The target, a Macro domain-containing protein: MIKYMNGDLIKAFIDGDVDCIAHQANCYNVMGSGFAKQLKRDIPEAFESDSEYSKEKGKDRLGHCSFFEKERNRFVFNIYGQLDYRHWHEDYGTQLSYLTVGLVRMANELDDRGLANTGYKIGFPLIGCGLAGGNWKEVEKNIKTIFEDSYDVYIYRK

The starting design, a 65-residue minibinder: MRRRLYRRRITRLLRRIYDRAKEALRSGELSEDERTRLRIFIEDLKGDLDALENAADDDDDDDDD

The two are predicted to dock like this:
Amino acid sequence: MIKYMNGDLIKAFIDGDVDCIAHQANCYNVMGSGFAKQLKRDIPEAFESDSEYSKEKGKDRLGHCSFFEKERNRFVFNIYGQLDYRHWHEDYGTQLSYLTVGLVRMANELDDRGLANTGYKIGFPLIGCGLAGGNWKEVEKNIKTIFEDSYDVYIYRK
Amino acid sequence: MRRRLYRRRITRLLRRIYDRAKEALRSGELSEDERTRLRIFIEDLKGDLDALENAADDDDDDDDD
């Protein structure tokens, strides 16, 4: 199931409206703008998990994820779909590939904990989507393929 | 049954991504840095795909009807 929501995804996570959330992180541990800045402010432990992730900062993180577990089975996932916070280094198709594999690895983490088909609620921003709305169609398709059959997915806009 | 279909869809998605990444290395106009990043990504992904495809062979029955 996938459902669209208007609202503050980080507040929804804190309030328990969703069980976990994910966002696209860069590989150099910088949360300086947009959703990432709010996340660092409101859930600083997610930034700390990004800082402490075992893979060395940089290109080795692409296609992987790290996470902070706030409480049992309540996660914030950092999905390493973007190399650098300053600029884009790859074409969109390659960047989408990094993000998508990171999302699969997130799903594997949840599946390994027995959370599939339990009504577990996952919240996403318009992850991996720049200012161009057209990119969201590809990300949404991949989210459906990865999560929709096993998890309750909530897409938060704004 | 649904888990096998779900796992098969994920495997096909990852295989498509892997194949596209390999083609980009062969035919794309990439900087040396881009090639290095893509190569690392492909090597990690290959491991995941091998694991998924081997598990598919072992679980190719109606075990969750």

The site is largely helical. The binder's first helix lies along target T100, V101, V104 and I146, while its second meets target Y98, H64 and the charged K59, E90 and R105. All structures and binding effects here are computed, and none was measured. Each variant mutates the incumbent, the best binder so far.

What follows from R to K at position 16, I to L at 17 and L to F at 38?

Predicted affinity is much lower. Binder L17 keeps target S97 and T100 but loses V101, F38 presses against target T94, S97 and Y98, and position 16 stays out of contact. The binder shifts, and its R37 loses a salt bridge to target E90. The bulkier ring may displace the helices, though no mutation is tested alone.

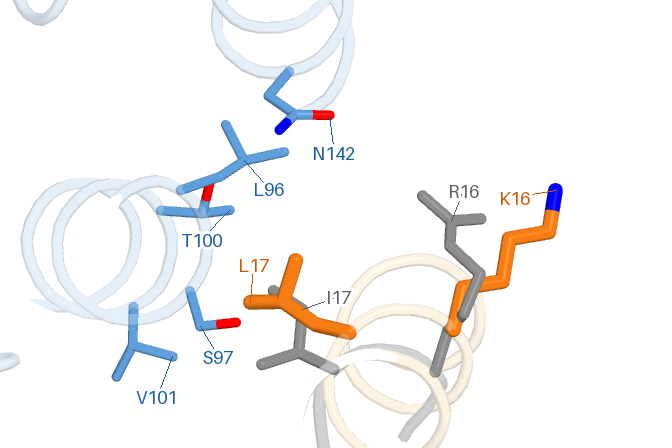
I to L at 17 and R to K at 16, with old side chains gray, new ones orange, and target residues including S97, T100 and V101 blue. Only one of the repeated predictions is pictured each time, with dashes for its possible hydrogen bonds; the text goes by what most predictions agree on, which may be fewer bonds.

How does the binder fare with I to N at position 10 and E to N at 34?

The predicted effect is strongly negative. Binder I10 nestles against target V104, T145 and I146, whereas asparagine retains only V104. A polar amide probably suits this greasy patch poorly, and closer contact between binder N34 and target E90 does not compensate.

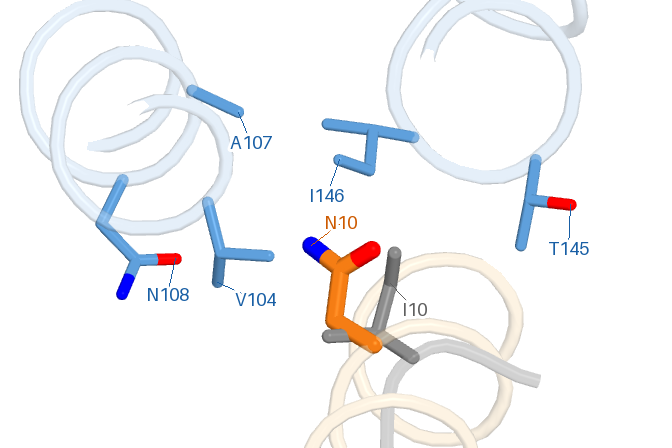
I to N at 10, beside target V104, T145 and I146.

What about Y to W at position 6 and L to A at 30?

Predicted affinity is higher, and this variant becomes the incumbent. Tryptophan preserves tyrosine's hydrogen bond to the backbone of target I146, while loop position 30 remains off the interface. Binder R9 gains contact with target T145, and binder F41 loses target G63. The larger ring may fit better, but these contacts do not clearly explain the gain.

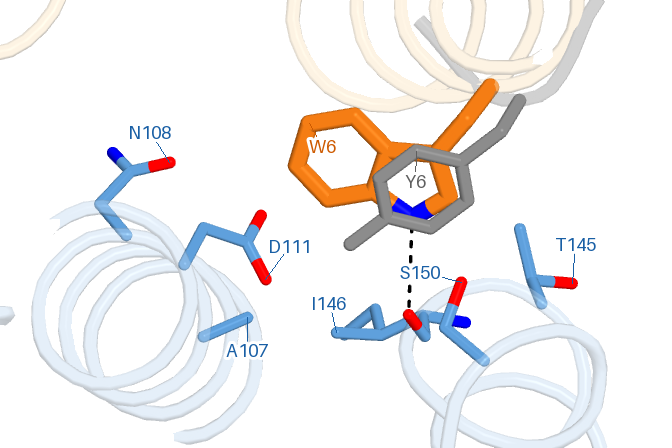
Y to W at 6, near target A107 and I146.

What happens with E to T at position 34, D to Y at 44 and L to I at 45?

This variant has much lower predicted affinity. Binder Y44 still rests against target H64 but trades aspartate's hydrogen bond to it for one to target K55. Contacts at 34 and 45 are unchanged. The lost bond may matter, as may putting beta-branched threonine and isoleucine into a helix.

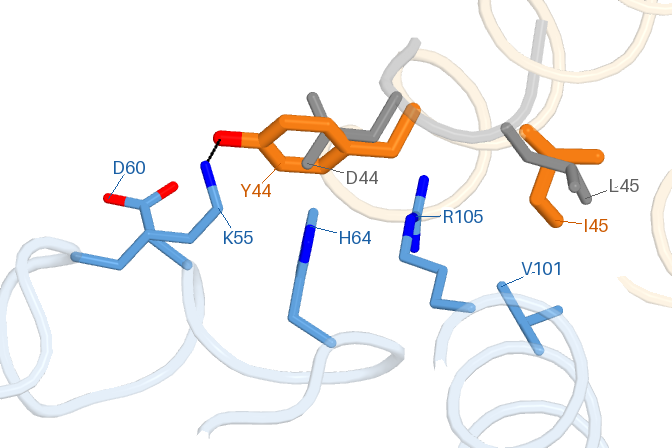
D to Y at 44 and L to I at 45, with target K55, H64 and V101.

What is the effect of R to F at position 3 and R to L at 9?

The predicted effect is negative. Binder R3 and R9 form salt bridges with target D111 and D149, respectively, and R9 also bonds to the backbone of target T145. The hydrophobic replacements lose these links, suggesting that this acidic edge prefers positive partners.

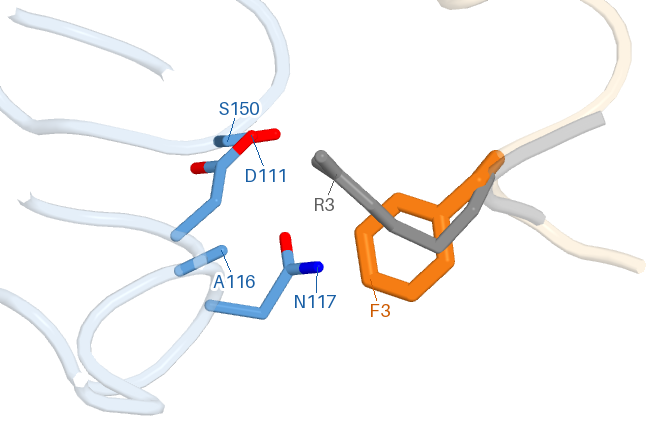
R to F at 3, near target D111, A116 and S150.

How do R to Q at position 20 and D to A at 57 compare?

Predicted affinity is essentially unchanged, so the incumbent stays. Binder Q20 gives up arginine's salt bridge to target D91 and only grazes target S97, while position 57 has no lasting contact. That bridge appears dispensable here.

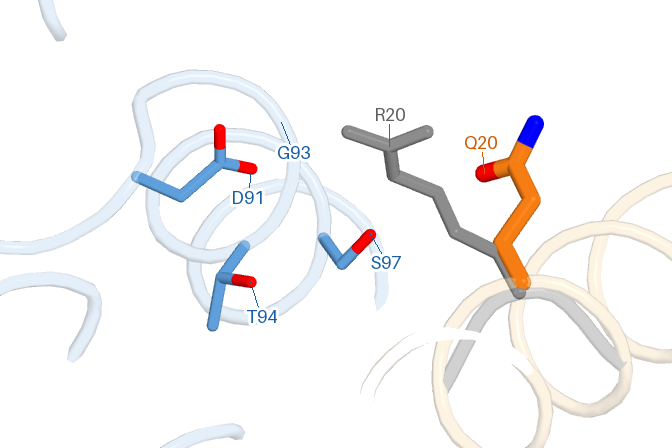
R to Q at 20, with target D91, G93 and S97.

What comes of W to F at position 6, L to P at 14 and F to H at 41?

The predicted effect is strongly negative, and no reliable bound arrangement emerges, so explanations rest on chemistry. Phenylalanine cannot donate binder W6's hydrogen bond, proline probably disrupts the helix facing target V104, and histidine brings polarity toward target Y98 and V101.

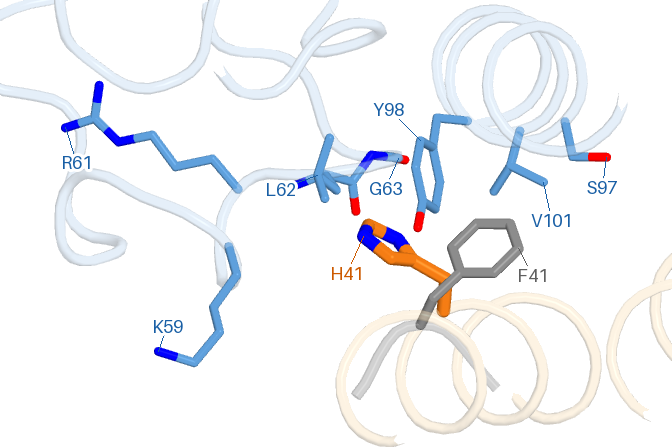
F to H at 41, overlaid on the incumbent's pose beside target S97, Y98 and V101.

What do R to E at position 2, E to A at 23 and T to D at 36 do?

They give higher predicted affinity, and all are carried forward. Binder D36 keeps threonine's contact with target K59 and adds a salt bridge. Positions 2 and 23 have no stable partners, but binder M1 now forms backbone hydrogen bonds with target N117 and D149. Either the charge pair or the settled terminus could account for the gain.

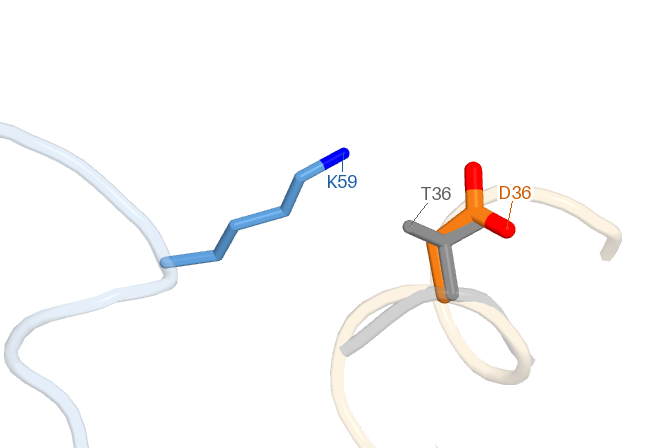
T to D at 36, beside target K59.

And E to R at position 2, R to K at 7 and D to A at 57?

Predicted affinity is lower. The restored binder R2 hydrogen-bonds to target N117, but binder M1 lets go of target N117 and D149. Positions 7 and 57 remain unengaged, so the rearranged terminus is a plausible cause.

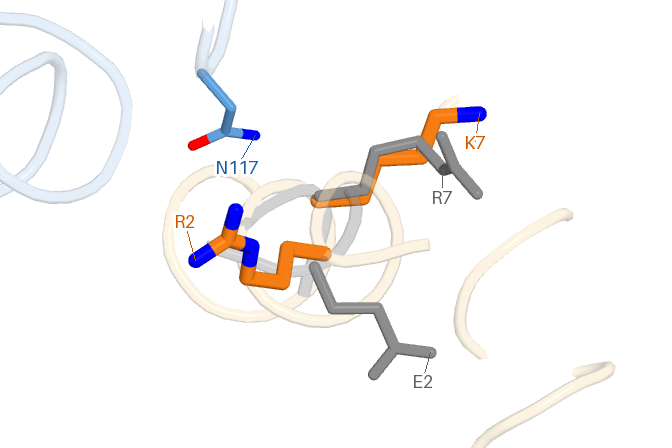
E to R at 2 and R to K at 7, with target N117.

Where do E to D at position 34 and F to Y at 41 lead?

They lead to much lower predicted affinity. Binder Y41 adds hydrogen bonds to target S97, and shortening residue 34 removes a close approach to the like-charged target E90. Both look helpful, although binder D36 loses its packing against target K59. Perhaps burying a hydroxyl at 41 costs more than its bonds repay.

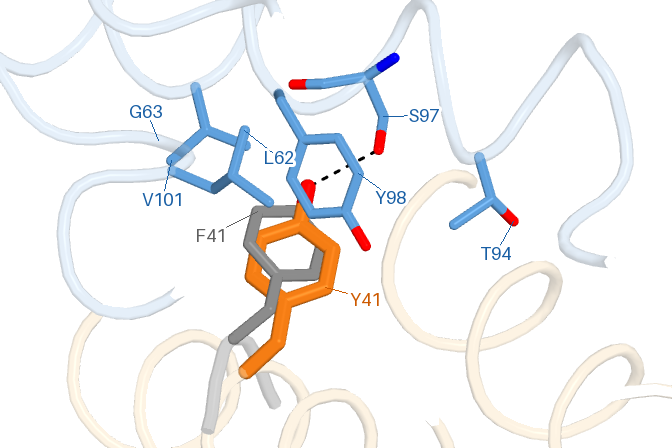
F to Y at 41, among target S97, Y98 and V101.

What results from M to R at position 1, R to K at 20 and F to L at 41?

The predicted effect is negative. Binder R1 loses the terminal hydrogen bonds, K20 loses arginine's links to target D91 and T94, and L41 keeps target Y98 but not S97 or V101. Leucine may underfill the site, though any of these losses could contribute.

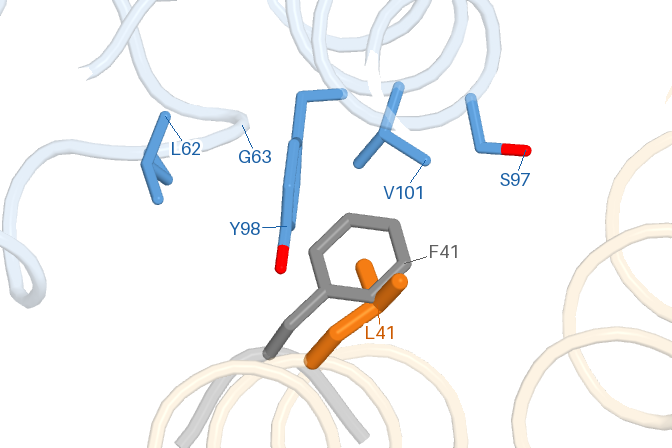
F to L at 41, facing target S97, Y98 and V101.

How about I to W at position 10, I to D at 40 and D to Y at 48?

Predicted affinity ends up much lower. Binder W10 extends to target A107 and N108, while binder D40 pairs with target K59 but sits near the negative target D60. Binder Y48 forfeits a salt bridge to target R105, and binder M1 loses its anchorage. Crowding and repulsion may outweigh the added contacts.

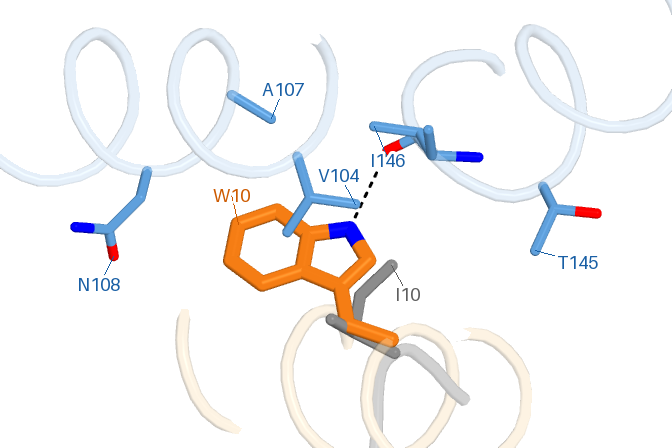
I to W at 10, with target V104, A107, N108 and I146.

What happens after W to F at position 6 and R to K at 37?

The predicted effect is large and negative. Binder F6 touches target I146 without hydrogen-bonding to it. Binder K37 keeps the bridge to target E90 but no longer reaches target W88, and binder M1's bonds disappear too. Even conservative mutations can remove groups that seem to matter, here the indole NH and the broad guanidinium.

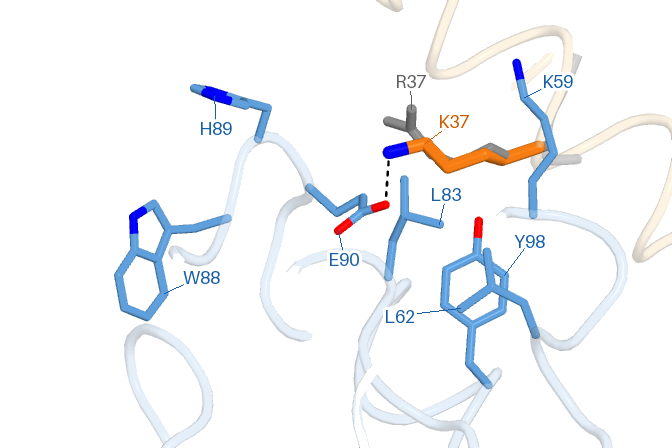
R to K at 37, near target L83, W88 and E90.

How does the design respond to I to Y at position 10, L to V at 38 and F to Y at 41?

Its predicted affinity is far lower. Binder Y10 gains a hydrogen bond to target D111, Y41 again bonds to target S97, and position 38 stays marginal. Binder M1 loses its contacts, as it does in the variant with W10, hinting that bulk at 10 unsettles the terminus.

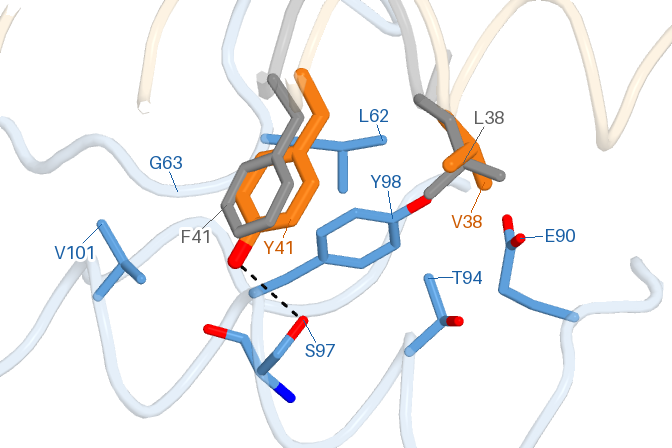
F to Y at 41 and L to V at 38, with target T94, S97 and Y98.

What follows from M to H at position 1, W to Q at 6 and I to G at 17?

The predicted effect is sharply negative. Binder H1 makes no lasting contact, Q6 bonds to target S150 instead of I146, and binder R3 loses its partners. Glycine vacates the surface over target T100 and V101 and probably weakens the helix as well.

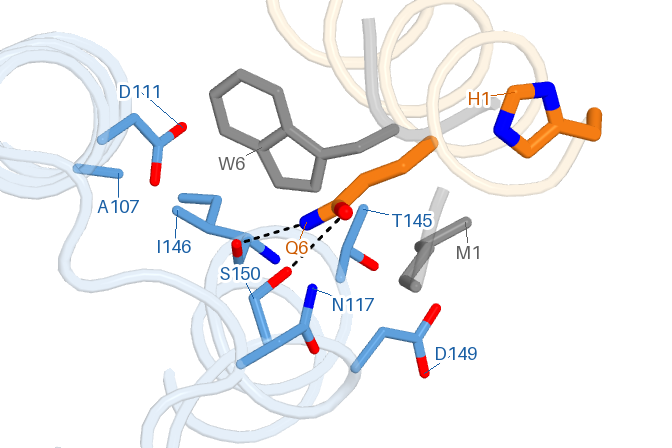
W to Q at 6 and M to H at 1, near target N117, I146, D149 and S150.

What do L to Y at position 14 and D to F at 44 bring?

Predicted affinity is lower. Binder Y14 adds target V101 to its contact with V104, and F44 spreads over target G63, H64, V101 and R105. However, the hydrogen bond to target H64 is gone, as with tyrosine at 44, suggesting that extra packing does not replace it.

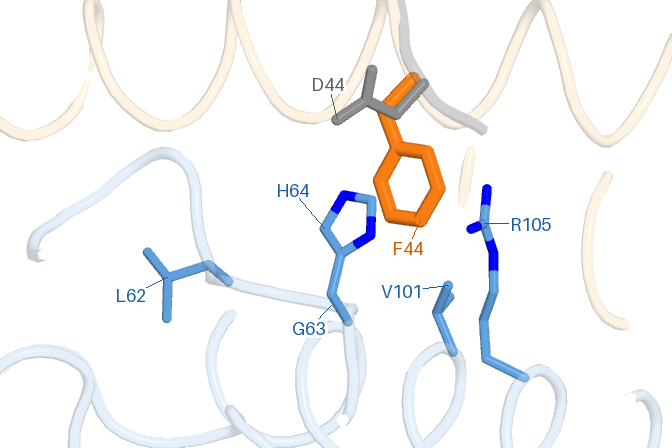
D to F at 44, beside target H64, V101 and R105.

The best design overall has much higher predicted affinity than the start. It combines Y to W at position 6, L to A at 30, R to E at 2, E to A at 23 and T to D at 36.

Its sequence: MERRLWRRRITRLLRRIYDRAKAALRSGEASEDERDRLRIFIEDLKGDLDALENAADDDDDDDDD

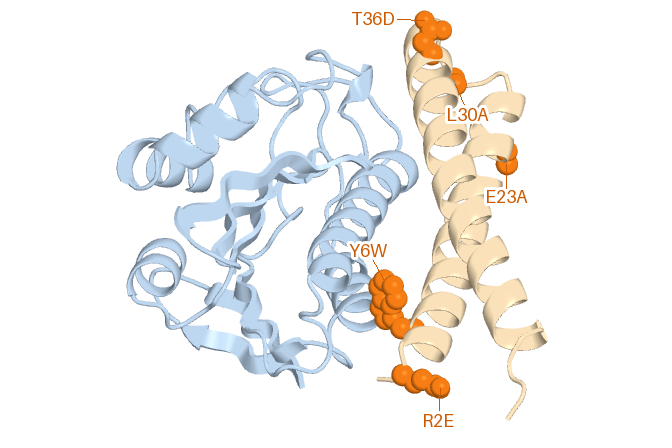
The final complex, with the target pale blue, the binder pale orange and side chains that differ from the start as orange spheres.

On the binder's first helix, the predictions favor an aliphatic stripe of I10, L13, L14 and I17 over target T100, V101, V104 and I146, with binder W6 bonding to the target backbone. Arginines at 3 and 9 complement target D111 and D149, beside an anchored binder M1, while position 20 appears to tolerate glutamine. On the second helix, they favor F41 against target Y98 and V101, R37 reaching target W88 and E90, and aspartates at 36, 44 and 48 facing target K59, H64 and R105, respectively.

Because mutations come in groups, rules for single positions remain inferences. Still, the predictions argue against polar or bulky residues at 10, proline or glycine within the first helix, replacing F41, and aromatic rings in place of the aspartates at 44 and 48.